# Fitting a nanobody to an acidic and aromatic surface

How can a binder cover oily side chains while satisfying the charges beside them? This site on a DUF2442 domain-containing protein from Bacteroidia mixes aromatic and aliphatic groups, which favor burial, with carboxylates, which are costly to remove from water without a polar partner.

Target sequence: MWIEVTNASYLDGYRILVRFNDGASRVCDFSELVKRYPVFRPLADLSLFRRFRVTDTLEWEDGRIDIAPEYLYENGVPA

Starting nanobody: QLQLVETGGGLVKPGGSLRLSCVVSGFYLNFYIMAWVRQAPGKELEWVSSIRRYGGSTYYEDSVKGRFTISTDNAKNTLYLQMSSLKPEDTAVYYCARERRRRRRFAYWGQGTQVTVSS

Backbone model:
């Protein structure tokens, strides 16, 4: 019912492999989000982008930047 | 400069309807789980409803199921709560908030809008 992120691994560029509580995996590419949306623009700095944290979703900057896990699930490429 | 502004409250008789609006600035609501919460006088904050843009999932507290509908307008970056069949028990200040599923914590909420249901 509720989708949560359980694990994530940095791939390359702005891509993260994300695993979910239902066993699914997605390759999530943040390049368009970083480019187009001010809330995500700090992530253009790849060193900051790579310092994500997994809670119930992906977070950066101690939770100041996050995104709904359902967005990642619906918009990522099945792996 | 995150801002959430709730409007649309008022005085309504039992059985009546209201539509609450929450205009969001500083972030794009379609990337987050959004929620309505309420607080009646002297009571704790209660979760009312949540929405996820992608997947179309909506969730409701049991006492409002079938009476309230949560929705969004992404072009206006606005969250709505359509309330119908209102009861005196629905009297509260209603807030929109950004929800985190971990322990149902809520971040960033507005000043609220008063809904009063009485004869």

All complexes here are modeled, and the binding outcomes are predicted from them rather than measured. Numbering runs sequentially along each chain, without an antibody scheme. Each mutant is made from, and compared with, the reference: the best design so far, initially the starting nanobody.

## S57->R

S57->R in CDR2 leaves predicted affinity about the same. Serine has no stable target contact, and the longer arginine only grazes target M1. The reference keeps serine.

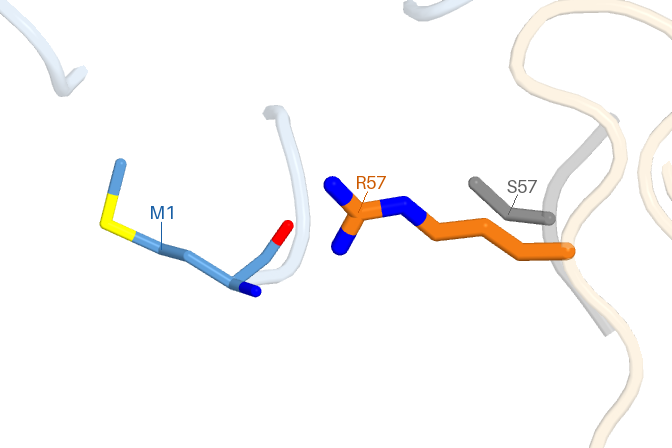
S57->R near target M1, with the old side chain gray, the new one orange and target residues blue. In every panel, a dashed line is a polar contact in that particular model; the discussion ignores those that don't recur across predictions.

## F31->L, Y32->V and R52->V

This mutant is predicted to bind worse. In the reference's CDR1, F31 nestles among target L33, Y37, F40 and Y71, while Y32 hydrogen-bonds to the backbone of target D66. In CDR2, R52 pairs with target E70. The edits remove two rings and a charge, but the mutant cannot be placed reliably, and their effects cannot be separated.

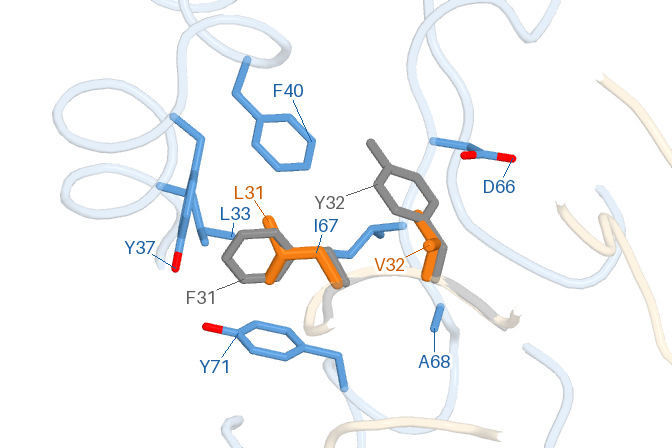
F31->L and Y32->V with target L33, Y37, F40, D66 and Y71.

## Y59->W

Predicted affinity is lower with Y59->W. This CDR2 tyrosine rests against target W2. A bulkier indole may fit poorly there, although the mutant's binding geometry is uncertain.

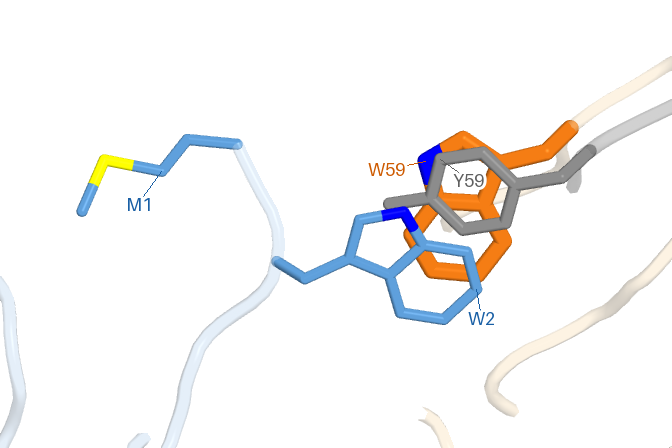
Y59->W beside target M1 and W2.

## F31->S, I33->F and Y59->I

Together these edits lower predicted affinity. The binder gives up the rings at 31 and 59, and gains one where its I33 only brushes target A68 and E70. Lost aromatic packing is a plausible cause, but no dependable complex emerges to support it.

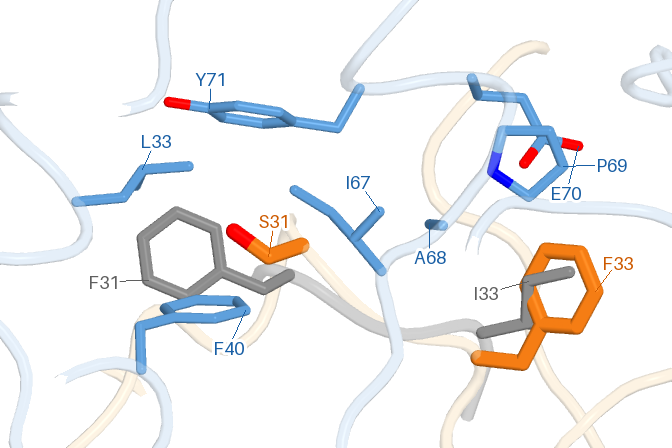
F31->S and I33->F with target L33, F40, A68, E70 and Y71.

## Y32->L

With Y32->L alone, the nanobody is predicted to bind worse. Tyrosine lies against target D66 and I67 and bonds to the D66 backbone. Leucine offers neither a flat ring nor a hydroxyl; with its placement unresolved, either loss could matter.

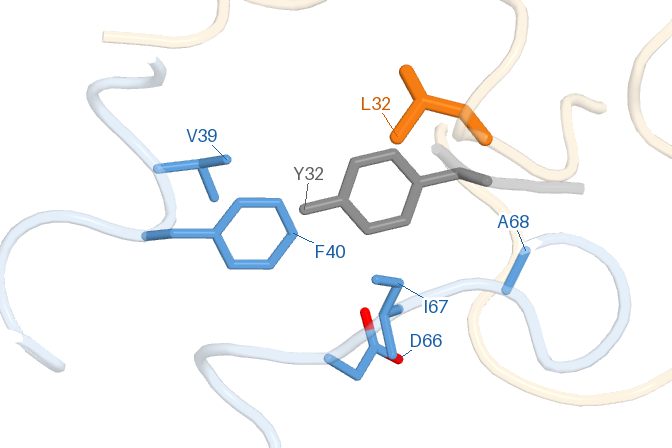
Y32->L among target V39, F40, D66, I67 and A68.

## Y28->P, N30->V and R102->I

Predicted affinity is higher, and this mutant becomes the reference. In CDR1, proline keeps tyrosine's contact with target Y37 but loses target P38, while position 30 still only skims target Y71. In CDR3, arginine scarcely reaches target T55 and D56, whereas isoleucine packs against both and makes a backbone hydrogen bond to D56. Binder F27, F31 and Y54 also gain contacts with target V39, I67 and E70, respectively. The loops may seat better, though no single edit can take the credit.

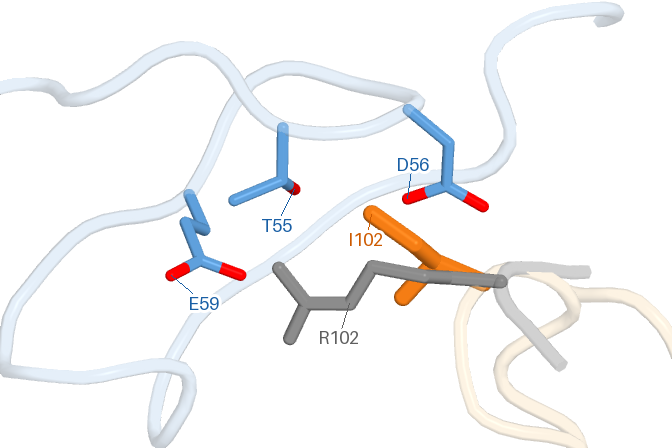
R102->I beside target T55, D56 and E59.

## Y32->T

Y32->T lowers predicted affinity. The reference tyrosine still bonds to the backbone of target D66. Threonine also has a hydroxyl, but on a short, branched side chain, suggesting that reach or ring shape matters. Its own contacts remain uncertain.

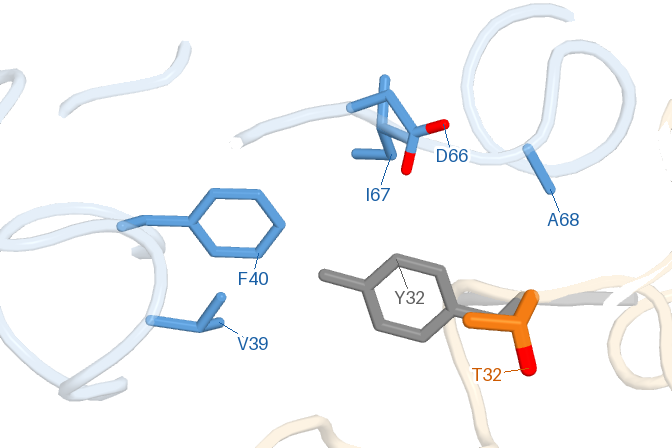
Y32->T with target V39, F40, D66, I67 and A68.

## F31->I

The F31->I mutant is predicted to bind worse. Phenylalanine occupies a pocket of target L33, Y37, F40, I67 and Y71, its backbone bonded to that of target A68. Isoleucine yields no trustworthy arrangement, so hydrophobicity alone seems insufficient.

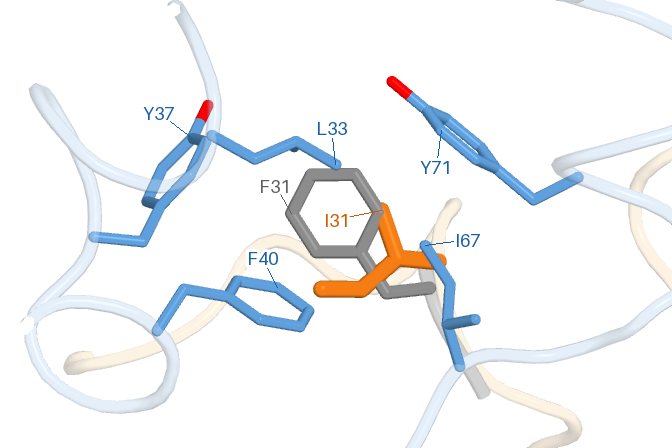
F31->I among target L33, Y37, F40, I67 and Y71.

## G26->S, P28->R and F31->K

Here predicted affinity is far lower. In the reference, G26 grazes target V39, P28 meets target Y37, and F31 fills the pocket. Burying a charged lysine there would be costly, but this is an inference: the edits come together and the mutant's position is unclear.

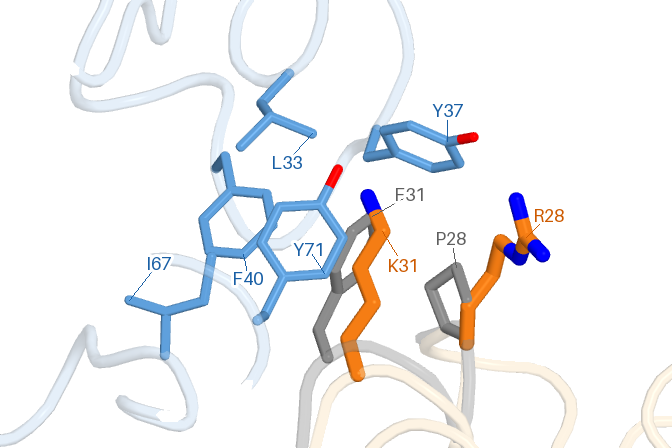
F31->K and P28->R, laid onto the earlier design's pose, with target L33, Y37, F40, I67 and Y71.

## G55->R

G55->R raises predicted affinity and is carried forward. The CDR2 glycine has no lasting contact, while arginine lightly touches target E74. Binder F27 loses target V39, and binder Y54 loses target Y71 and N75. These contacts hardly explain the gain; general attraction to an acidic surface may contribute.

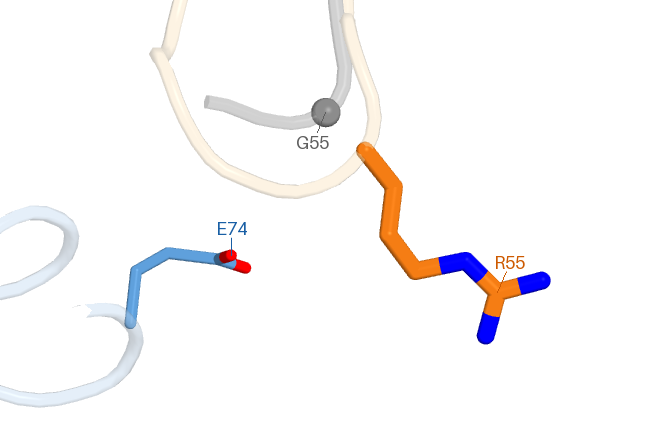
G55->R near target E74.

## E99->Q

With E99->Q in CDR3, the design is predicted to bind worse. Both glutamate and its neutral amide counterpart merely brush target W2, so the contacts offer no explanation.

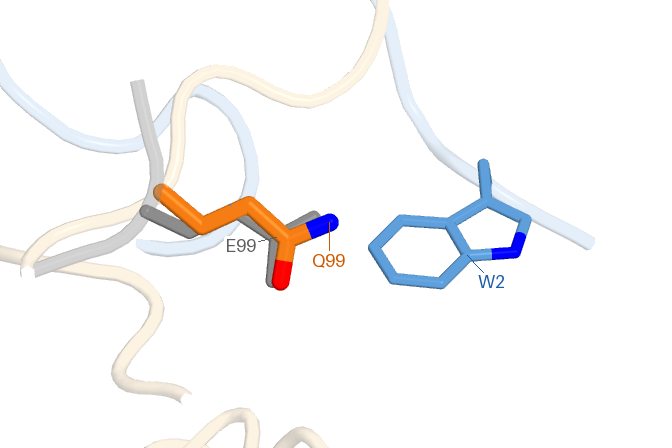
E99->Q near target W2.

## F31->W, Y32->W and R100->S

This combination has far lower predicted affinity. Larger rings replace F31 in the pocket and Y32 against target D66, while serine cannot replace the salt bridge from binder R100 to D66. Crowding and lost charge pairing are both possible, but the modeled complex is too uncertain to decide.

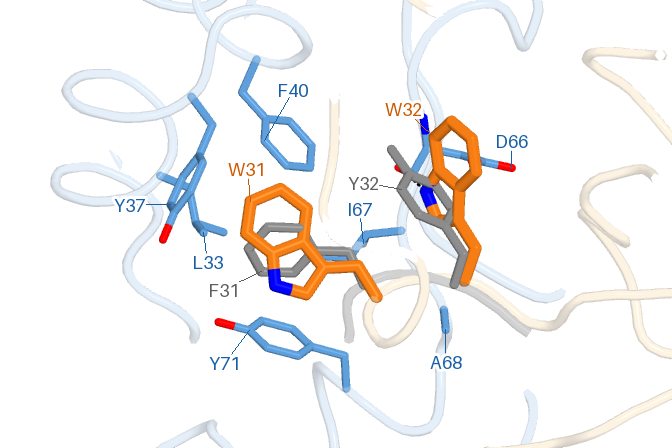
F31->W and Y32->W with target L33, Y37, F40, D66 and Y71.

## R52->A, R53->G and Y54->P

The mutant is predicted to bind far better and becomes the reference. A52 still packs against target E70, giving up arginine's salt bridge and its contact with target W2. G53 remains peripheral. P54 lies on target Y71 and E74, whereas tyrosine meets target E70, Y73 and E74.

Binder R55 now packs against target E74 and makes a backbone hydrogen bond to it, and binder Y59 bonds to target E70, although Y32 loses its hold on target D66. Together, the smaller side chains and altered backbone flexibility may let CDR2 settle closer.

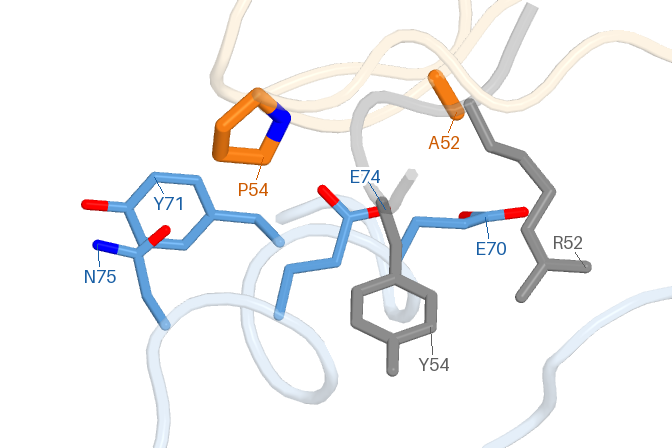
Y54->P and R52->A, with the old binder laid onto the new pose, beside target E70, Y71, E74 and N75.

## P54->L, R55->N and Y59->G

Predicted affinity is lower after these edits. Leucine retains proline's partners, but N55 rests on target E70 and lacks the backbone bond to target E74. G59 loses the bond to E70 and most contact with target W2. These losses may outweigh the renewed bond from binder Y32 to target D66.

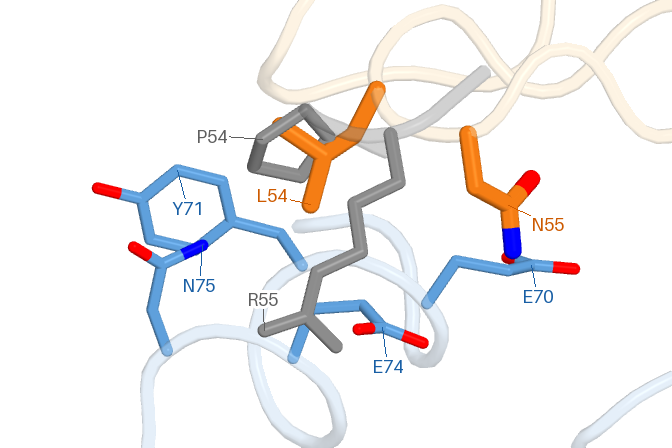
P54->L and R55->N with target E70, Y71, E74 and N75.

## E99->Q with the reshaped CDR2

On this reference, E99->Q gives higher predicted affinity and is kept. Position 99 still only grazes target W2, but binder I33 now packs against W2, and binder R101 forms a salt bridge with target E4. The same edit can evidently act differently in different surroundings, perhaps by shifting its neighbors.

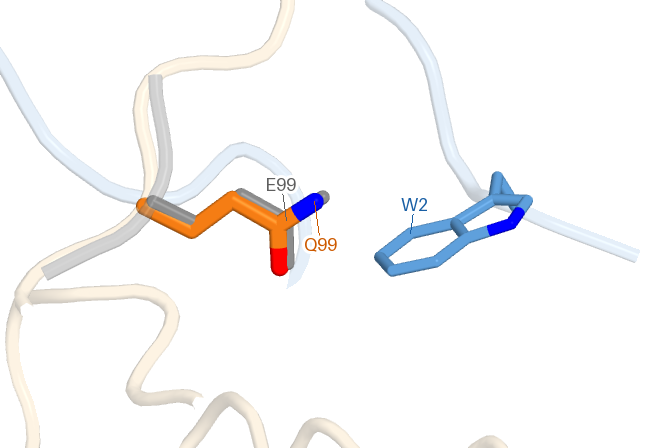
E99->Q beside target W2.

## Y32->H

The Y32->H mutant is predicted to bind worse. Tyrosine now only skims target V39, F40, D66 and A68. The smaller histidine loses the touch on F40, while binder R101 gains packing against target D56. Such small changes do not clearly explain the result.

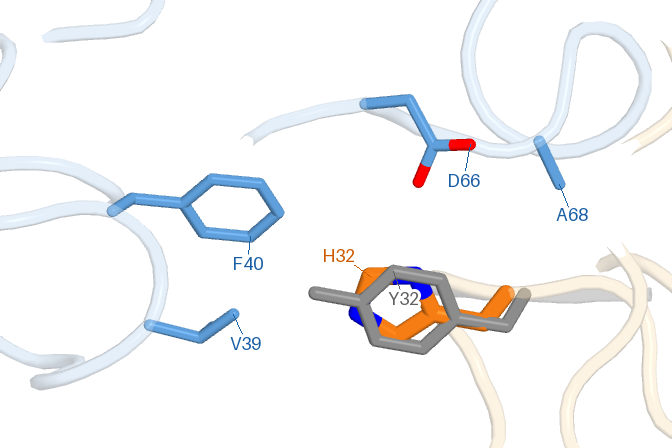
Y32->H among target V39, F40, D66 and A68.

## L29->I, S57->R and R103->G

This mutant is predicted to bind better, and all its edits enter the reference. Positions 29 and 103 make no stable target contact before or after. Whereas S57 brushes target E70 and E74, R57 packs against target I3 and E70 and bonds to the backbone of target M1. Binder Y59 gains packing on E70, while R101 loses a salt bridge to target D56. The reshaped CDR2 may now position arginine usefully, though the other edits could contribute.

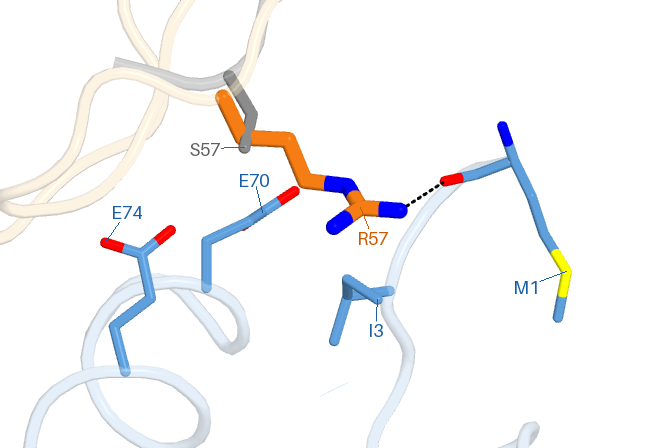
S57->R with target M1, I3, E70 and E74.

## F31->L, G53->H and P54->I

Predicted affinity is far lower for this mutant. L31 and I54 keep their predecessors' partners, and H53 finds no steady one. Binder R55 loses its backbone bond to target E74 and Y59 its packing on target E70, although Y32 regains target D66 and I67. A distorted CDR2 or a less fully occupied pocket could be responsible: keeping the same partners need not mean fitting equally well.

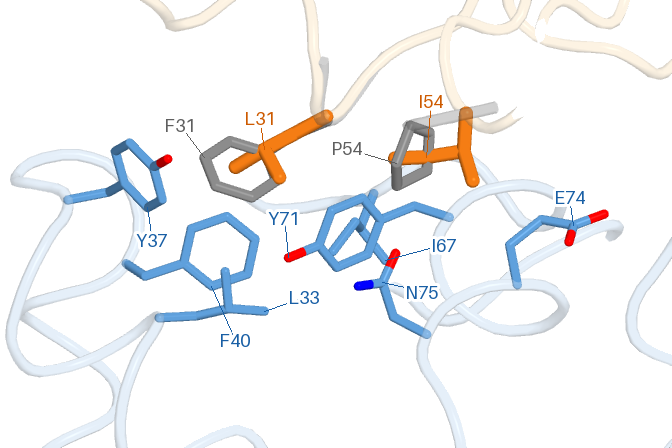
F31->L and P54->I with target L33, Y37, F40, Y71 and E74.

## What this target wants from a binder

The best design is the reference established by L29->I, S57->R and R103->G. It also carries Y28->P, N30->V, R52->A, R53->G, Y54->P, G55->R, E99->Q and R102->I, and is predicted to bind far better than the start, with a confidently modeled interface.

Final sequence: QLQLVETGGGLVKPGGSLRLSCVVSGFPIVFYIMAWVRQAPGKELEWVSSIAGPRGRTYYEDSVKGRFTISTDNAKNTLYLQMSSLKPEDTAVYYCARQRRIGRRFAYWGQGTQVTVSS

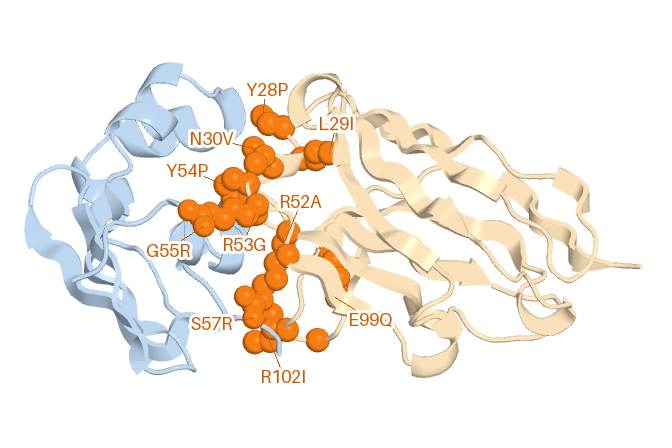
The final complex, with the target pale blue, the binder pale orange and side chains that differ from the start as orange spheres.

In CDR1, the predictions favor phenylalanine at 31, filling the hydrophobic pocket with its backbone bonded to target A68. They also favor tyrosine at 32, even when its contacts are light.

In CDR2, they favor compact A52, G53 and P54 as a set against the target helix bearing E70, Y71 and E74, with arginines at 55 and 57. Binder Y59 supplies a hydroxyl for target E70 and a ring for target W2, which binder I33, W47, S50 and R101 also surround.

In CDR3, the favored design meets acid with base: R98 pairs with target D66, R100 with target D56, E59 and D66, and R101 with target E4. Binder I102 adds packing and a backbone bond at D56.

The predictions discourage replacing F31, Y32 or Y59, or restoring bulk at 53 and 54, though the latter is tested only alongside other edits. Nor do they favor arginine everywhere: improved mutants shed it at 52, 53, 102 and 103, suggesting that positive charge helps only where the loop also fits.